# Mutations in a minibinder against [ribosomal protein bS18]-alanine N-acetyltransferase

The target was [ribosomal protein bS18]-alanine N-acetyltransferase from Actinomycetes.

Target sequence: MTSVLVGPLLRADAERCAELEELLFPGDDPWSAQAFRDEIGAGHVYVGVRSDGLLVGYAGLAFTAGPPQPEAEVHTIGVDPAHQGRGLGRVLLHRLLTPADEVGATIFLEVRTDNEPARRLYESEGFEIVGVRKRYYRPSGADAYTMRRDARA

Starting binder sequence: SWIAYNFPEFEWMVLADTPDRARHWIRRRLAGPEFADVTEVLTDDERARFRRALEETVARLDAQR

Modelled complex:
Amino acid sequence: MTSVLVGPLLRADAERCAELEELLFPGDDPWSAQAFRDEIGAGHVYVGVRSDGLLVGYAGLAFTAGPPQPEAEVHTIGVDPAHQGRGLGRVLLHRLLTPADEVGATIFLEVRTDNEPARRLYESEGFEIVGVRKRYYRPSGADAYTMRRDARA
Amino acid sequence: SWIAYNFPEFEWMVLADTPDRARHWIRRRLAGPEFADVTEVLTDDERARFRRALEETVARLDAQR
Repeated sequence: MTSVLVGPLLRADAERCAELEELLFPGDDPWSAQAFRDEIGAGHVYVGVRSDGLLVGYAGLAFTAGPPQPEAEVHTIGVDPAHQGRGLGRVLLHRLLTPADEVGATIFLEVRTDNEPARRLYESEGFEIVGVRKRYYRPSGADAYTMRRDARA
Repeated sequence: SWIAYNFPEFEWMVLADTPDRARHWIRRRLAGPEFADVTEVLTDDERARFRRALEETVARLDAQR
């Protein structure tokens, strides 16, 4: 299937999101279904990608500070391995960046230091490494880069 | 590369790699049960408007053939 629907992530998607989190981020403290339910409808930006009714991608951004210097954090972006390599990660990222840019937010995220493809994606969208968090992911013990994207407005 | 068909009132977007695939995909979803499931957060009026927007998109794609 080469067509997909991109739209709001639903509270009913929480269990599928958690399933994908375990698949994609084992050992890196993957998000629970309850964590997704708590975020959806809390005034943040949560989006999903569906193929034939099945959720195959998701992403979330939370606003963490308001004016005069709005801030946001990308909490997660995940794509079902069976649907990777089709540019869906960039589609999801853009769906987070647009509303954050509309309010002029500085955006932060963490990414594994060994995840070169994700780092290159984020760099291509204006994120820069600003720090390292040692042993950030648990129980894996993996390090993370903290990356920042300056406000566009 | 994706072609995007935006429905900003509803915060929905259809991605397809060709216009023919977009038209085919939209028709299948309008005919099937998946539309109600993924639009459950919409009121009946909103869902009807979204359905019409999808139908209009198909009509435009048909006219371009």

All structures and changes in binding described here were predicted by a computational model, and none was measured experimentally.

## Trial 1: Valine, asparagine and lysine in place of Phe10, Asp17 and Arg29

Valine in place of Phe10, asparagine in place of Asp17 and lysine in place of Arg29 together weakened the modelled interaction. In the starting binder, Phe10 had grazed target Pro8, Asp17 had rested against target Thr2, and Arg29 had formed a salt bridge with target Asp52. The model could not place the variant reliably, and no single mutation could be blamed. The starting design remained the parent sequence, on which the next trial was built.

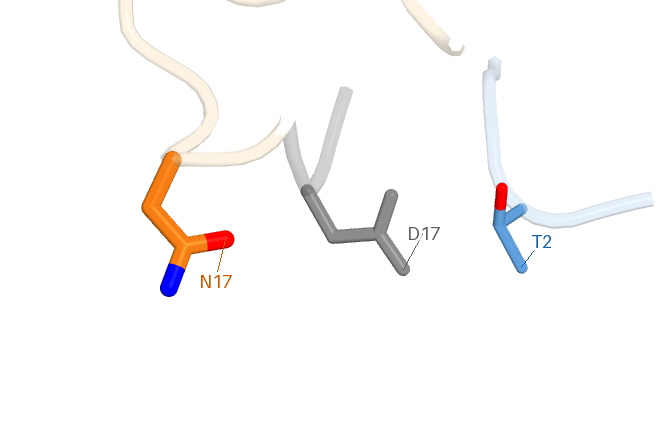
Asparagine (orange) in place of Asp17 (gray) near target Thr2 (blue), with the variant laid onto the parent's pose. In every panel, a dashed line is a polar contact in that particular model; a bond that most other predictions lack is treated as absent in the text.

## Trial 2: Serine in place of Leu15

With serine in place of Leu15, the design was less likely to bind, by the model. Leu15, in the binder's second strand, had made a backbone hydrogen bond with target Val4 and nestled among target Val4, Val6 and Val91. A small polar side chain probably covered these valines poorly, although the variant gave no dependable pose to inspect. Leucine stayed.

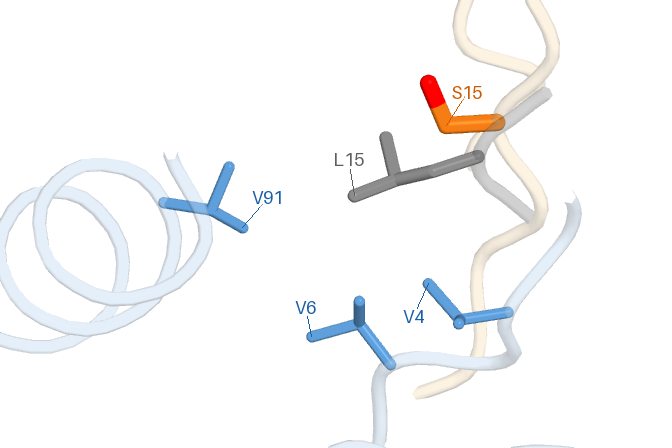
Serine in place of Leu15, overlaid on the parent's pose, with target Val4, Val6 and Val91.

## Trial 3: Glycine in place of Leu15

Glycine in place of Leu15 was expected to hurt binding and was not kept. The binder's placement again became uncertain. Glycine offered no side chain to the target's valine patch, and its flexibility may also have loosened the strand that paired with target Val4.

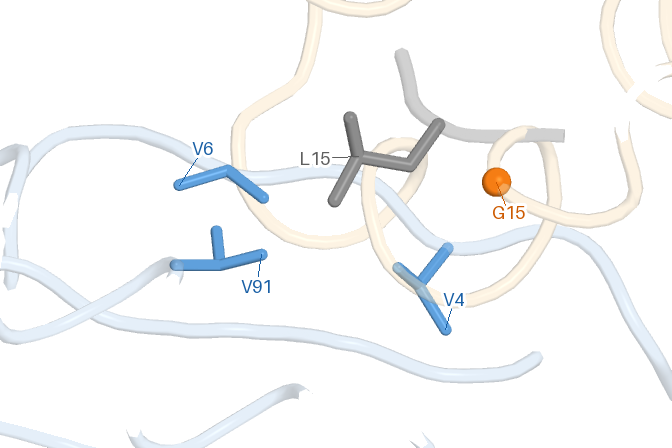
Glycine in place of Leu15, overlaid on the parent's pose, with target Val4, Val6 and Val91.

## Trial 4: Valine in place of Leu15

The modelled interaction got weaker with valine in place of Leu15, and the parent sequence stood. No reliable complex emerged, even though valine is hydrophobic and well suited to strands. Taken with serine and glycine, this suggested that the position needed leucine's reach and shape to fill the space between target Val4, Val6 and Val91.

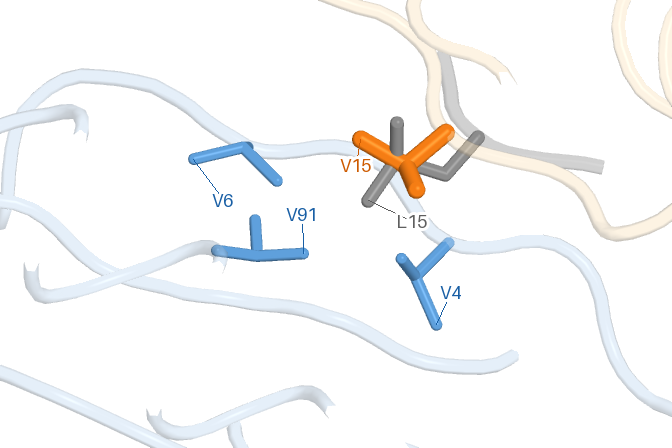
Valine in place of Leu15, beside target Val4, Val6 and Val91.

## Trial 5: Asparagine in place of Glu11 and Trp12, leucine in place of Trp25

Asparagine in place of both Glu11 and Trp12, with leucine in place of Trp25, made predicted binding less likely. On the binder's second strand, Glu11 had touched target Pro8 and Arg95, and Trp12 had lain along target Leu5 to Pro8. Trp25, in its first helix, had covered target Ser3 and Leu5. Removing so much aromatic surface plausibly explained the lack of a trustworthy pose, but the mutations were not separated. None was retained.

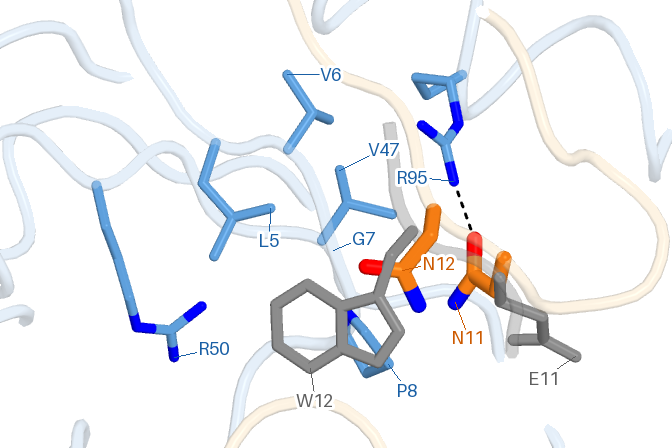
Asparagines in place of Trp12 and Glu11, with target Leu5 to Pro8, Val47, Arg50 and Arg95.

## Trial 6: Phenylalanine in place of Trp12

Phenylalanine in place of Trp12 made the modelled interaction much stronger. The smaller ring kept contact with target Leu5, Gly7 and Pro8 while giving up Val6. Nearby, binder Val41 shifted from target Leu10 to Pro8, binder Glu40 reached Leu10, and binder Glu11 left Pro8. Phenylalanine may have fitted this nonpolar stretch more neatly, letting its neighbours settle. The variant became the parent sequence.

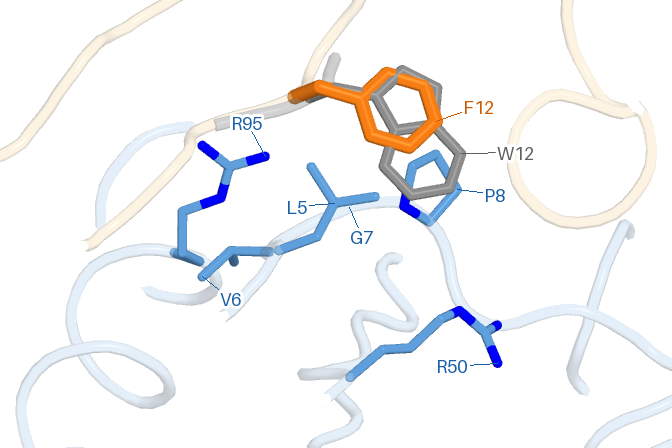
Phenylalanine in place of Trp12, with target Leu5 to Pro8, Arg50 and Arg95.

## Trial 7: Histidine in place of Arg21

Histidine in place of Arg21 was expected to help, and it was carried forward. The arginine, in the binder's first helix, had only brushed target Ser3. Histidine lay against target Met1, Thr2 and Ser3 and hydrogen-bonded to the serine. Binder Asp17 also gained hydrogen bonds with target Thr2 and a salt bridge with target Arg86. The benefit could have come from the new ring or simply from removing a long, positive side chain near the target's amino terminus.

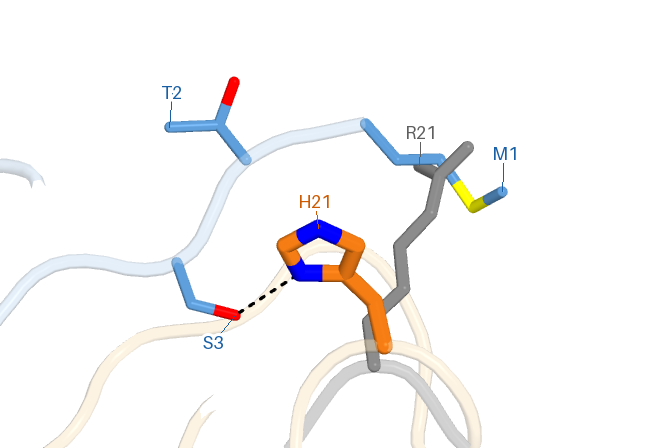
Histidine in place of Arg21, beside target Met1, Thr2 and Ser3.

## Trial 8: Glycine, phenylalanine and leucine in place of Glu11, Trp25 and Arg29

With glycine in place of Glu11, phenylalanine in place of Trp25 and leucine in place of Arg29, the design was more likely to bind, by the model. Gly11 preserved the backbone hydrogen bond to target Arg95. Phe25 still covered target Ser3, Val4 and Leu5 but lacked tryptophan's hydrogen bond to target Asp52. Leu29 traded the salt bridge with that aspartate for contact with target Leu5.

Binder Arg28 took over the salt bridge, binder Glu34 met target Gly53, and smaller adjustments occurred around the target's amino terminus. Fuller hydrophobic cover of target Leu5 was a plausible cause, though the credit belonged to the set. All three mutations entered the parent sequence.

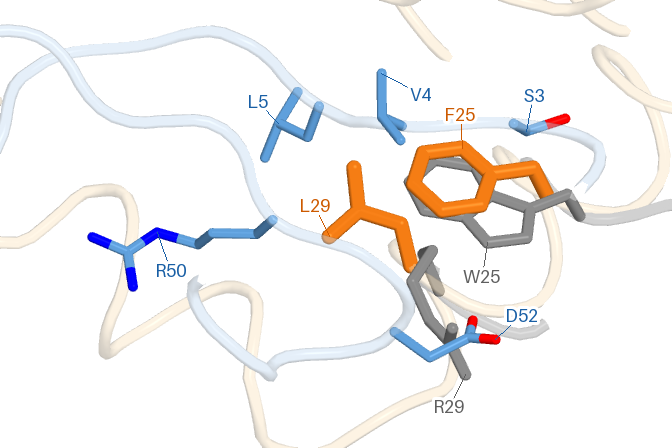
Phenylalanine in place of Trp25 and leucine in place of Arg29, with target Ser3, Val4, Leu5, Arg50 and Asp52.

## Trial 9: Leucine in place of Met13

Leucine in place of Met13 left the modelled interaction about the same. Either residue, in the binder's second strand, paired backbone to backbone with target Val6 and leaned against it. The two similarly sized hydrophobic side chains appeared interchangeable, and methionine stayed.

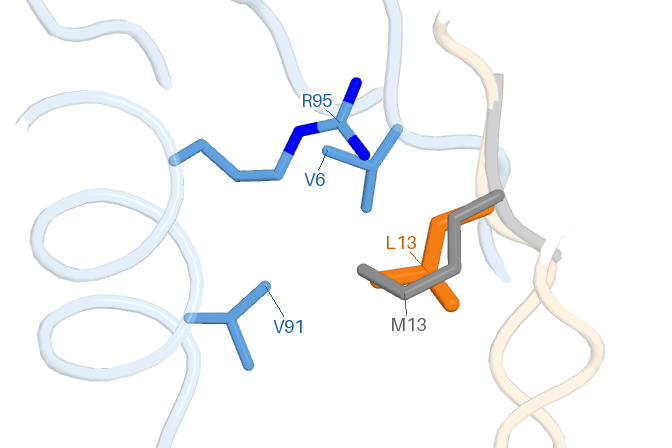
Leucine in place of Met13, with target Val6, Val91 and Arg95.

## Trial 10: Proline in place of Asp17

Proline in place of Asp17 was expected neither to help nor to hurt, and was not adopted. In this binder loop, aspartate had made a backbone hydrogen bond with target Thr2, whereas proline, which lacks an amide hydrogen, touched target Met1 instead. Binder Trp2 and His21 also lost contacts. The pairing at this end of the strand therefore seemed dispensable.

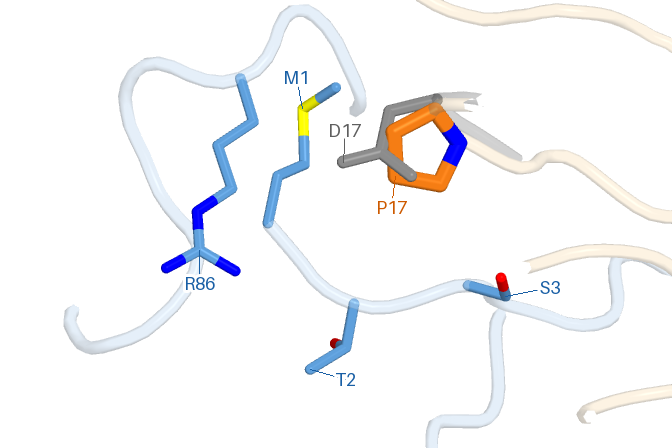
Proline in place of Asp17, with target Met1, Thr2, Ser3 and Arg86.

## Trial 11: Aspartate in place of His21

By the model, aspartate in place of His21 left the design about as likely to bind. Histidine's contact with target Thr2 and backbone hydrogen bond to target Ser3 gave way to glancing contact with Met1 and Ser3. Since this cost little, the gain in trial 7 may have owed more to losing arginine than to acquiring histidine. The parent sequence was unchanged.

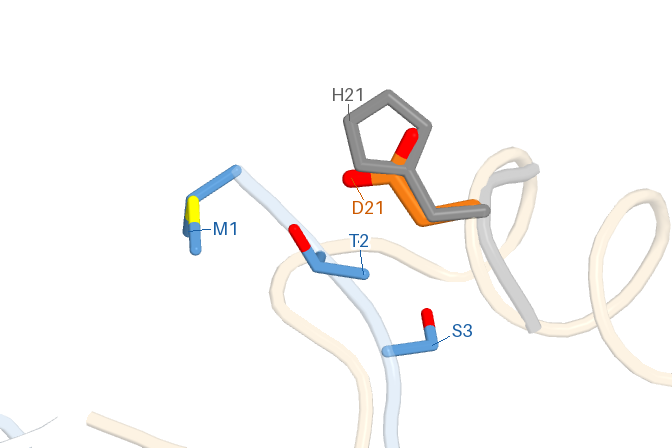
Aspartate in place of His21, near target Met1, Thr2 and Ser3.

## Trial 12: Glutamate in place of Gly11

Restoring glutamate in place of Gly11 made no appreciable difference to predicted binding. The backbone hydrogen bond to target Arg95 persisted with either residue. This reversal pointed to binder Phe25, Leu29 or both as the source of the gain in trial 8. Glycine was retained.

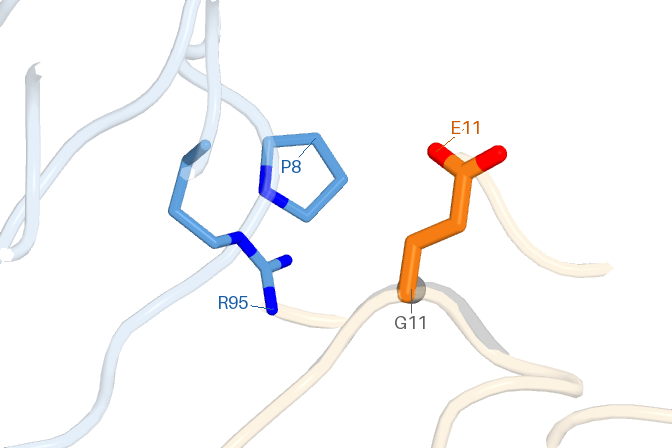
Glutamate in place of Gly11, with target Pro8 and Arg95.

## Trial 13: Glutamate in place of Asp17 and Asp37, aspartate in place of His21

With glutamate in place of both Asp17 and Asp37, and aspartate in place of His21, the modelled interaction held steady. Glu17 and Asp21 maintained the contacts with target Thr2 and Ser3, and Glu17 added a salt bridge to target Arg86. Glu37, in the binder's second helix, skimmed target Leu10 as aspartate had, while binder Glu40 lost its contact there. The added charge pair brought no evident net benefit, and the set was dropped.

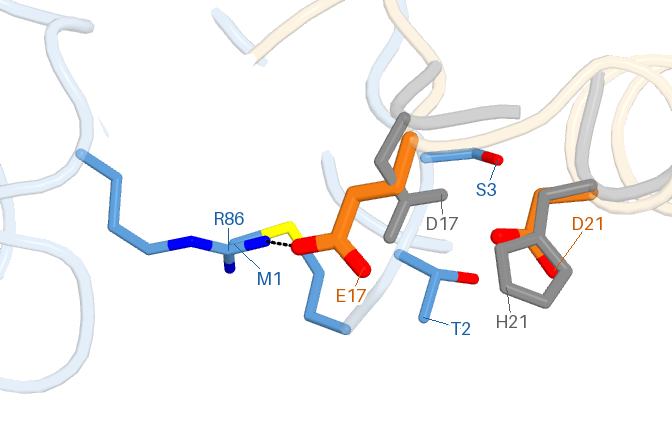
Glutamate in place of Asp17 and aspartate in place of His21, with target Met1, Thr2, Ser3 and Arg86.

## Trial 14: Serine in place of Gly11

Serine in place of Gly11 was expected to hurt. It kept the backbone hydrogen bond to target Arg95 and bonded further to that residue, but binder Trp2 lost its hold on target Arg86 and Leu88. That loss may have outweighed the local gain. The contacts did not explain why serine had this effect when glutamate did not. Glycine stayed.

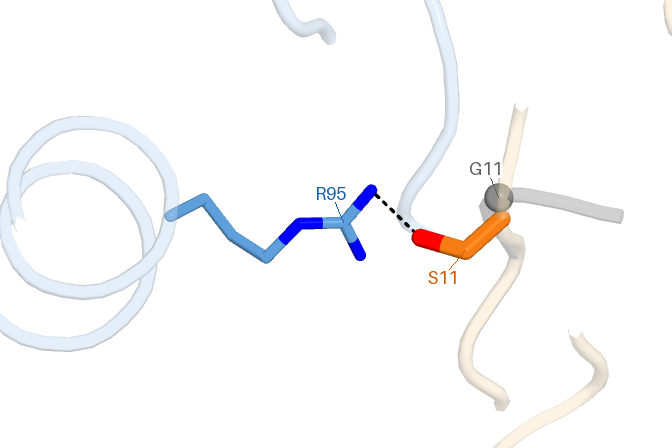
Serine in place of Gly11, beside target Arg95.

## Trial 15: Histidine in place of Asp17

Predicted binding was essentially unchanged by histidine in place of Asp17, so aspartate remained. Like proline, histidine exchanged backbone pairing with target Thr2 for contact with target Met1, and binder His21 lost its backbone hydrogen bond to target Ser3. This edge of the interface again appeared tolerant.

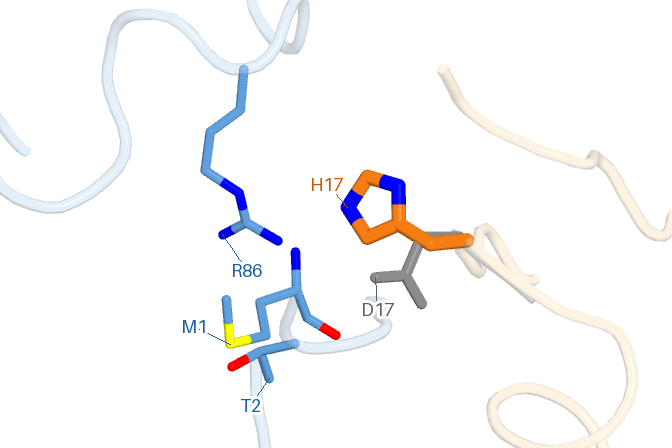
Histidine in place of Asp17, with target Met1, Thr2 and Arg86.

## Trial 16: Serine in place of Ala16

Serine in place of Ala16 neither strengthened nor weakened the modelled interaction. Alanine, at the end of the binder's second strand, had scarcely reached target Thr2 and Ser3. Serine formed a hydrogen bond to the latter, perhaps only repaying the cost of taking its hydroxyl out of water. It was not carried forward.

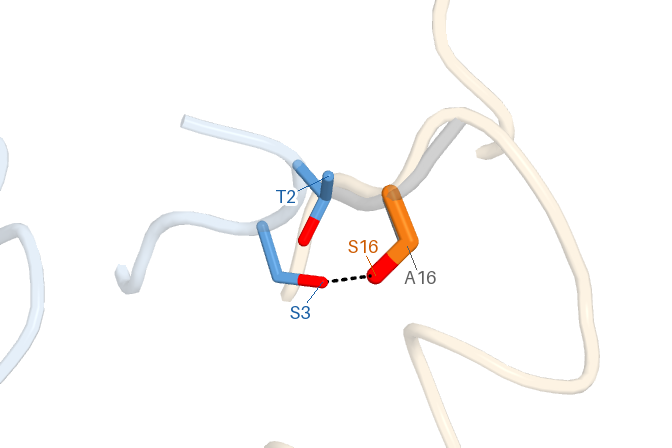
Serine in place of Ala16, near target Thr2 and Ser3.

## Trial 17: Valine in place of Glu40

A binder with valine in place of Glu40 was, by the model, about as likely to bind as the parent sequence. Both residues rested on target Leu10 from a binder loop. Making this contact more hydrophobic offered no apparent advantage, and glutamate stayed.

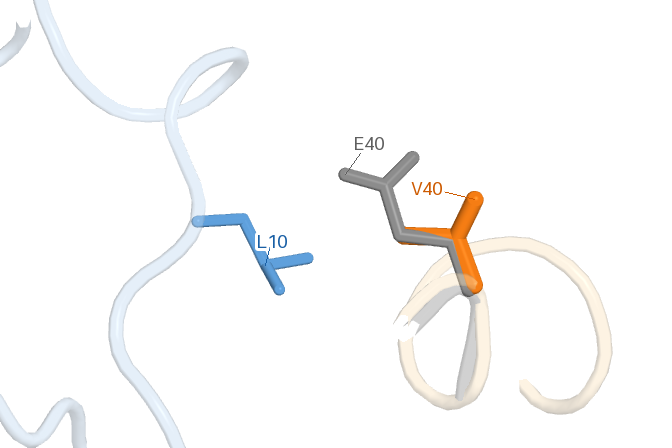
Valine in place of Glu40, beside target Leu10.

## Trial 18: Serine in place of Glu40

Serine in place of Glu40 was expected to have little effect and was not kept. The shorter side chain hardly reached target Leu10, and binder Glu34 parted from target Gly53. Neither loop contact seemed to contribute much.

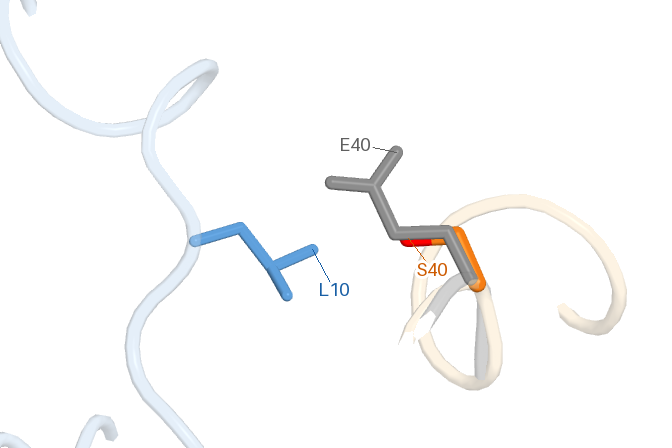
Serine in place of Glu40, near target Leu10.

## Trial 19: Histidine in place of Phe25

Histidine in place of Phe25 left the modelled interaction much as before. The ring stayed against target Ser3 and Val4 and hydrogen-bonded to the serine, but no longer reached target Leu5. Binder Ala16 gained contact with target Ser3 as binder His21 lost its bond there. Polar gains may have balanced nonpolar losses, and phenylalanine remained.

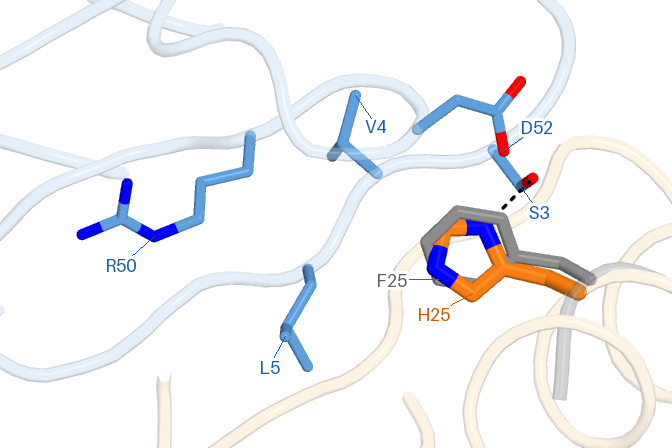
Histidine in place of Phe25, with target Ser3, Val4, Leu5, Arg50 and Asp52.

## The final design

The best design was the variant from trial 8, which differed from the start by Gly11, Phe12, His21, Phe25 and Leu29. Its interface was confidently predicted, and by the model it was far more likely to bind than the starting design.

Final binder sequence: SWIAYNFPEFGFMVLADTPDHARHFIRRLLAGPEFADVTEVLTDDERARFRRALEETVARLDAQR

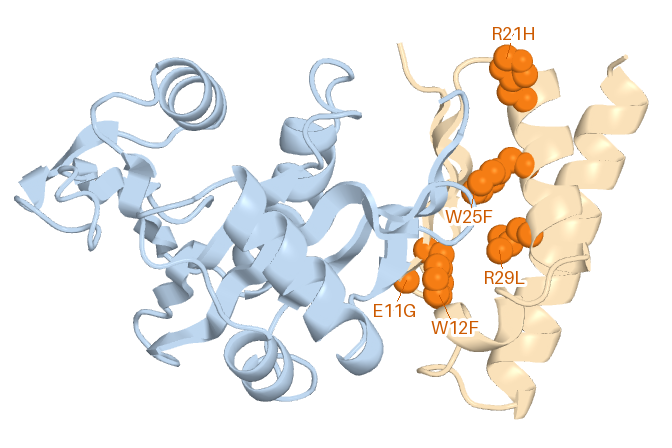
The whole final complex, with the target pale blue, the binder pale orange and the side chains that differ from the start as orange spheres.

## What the target wanted from a binder

The predictions favored a binder strand paired with the target's first strand, with backbone hydrogen bonds from binder Met13 and Leu15 to target Val6 and Val4. Binder position 15 did best with leucine against the target's valine patch, and position 13 accepted methionine or leucine. At position 12, phenylalanine was strongly preferred to tryptophan over target Leu5, Gly7 and Pro8.

Beside the strand, the model favored binder Phe25 and Leu29 as a pair around target Leu5, with binder Arg28 meeting target Asp52, although histidine also served at position 25. The contact of binder Trp2 with target Arg86 and Leu88 looked worth preserving, on indirect evidence. Binder positions 16, 17 and 40 tolerated change, and position 21 took histidine or aspartate.

The choices to avoid in the binder, by these predictions, were side chains smaller than leucine at position 15, tryptophan at 12, arginine at 21, serine at 11, and the combined mutation that removed the rings at 12 and 25. An added hydrogen bond or salt bridge did not reliably strengthen the modelled interaction, which appeared to depend more on well-fitted hydrophobic side chains along the paired strands.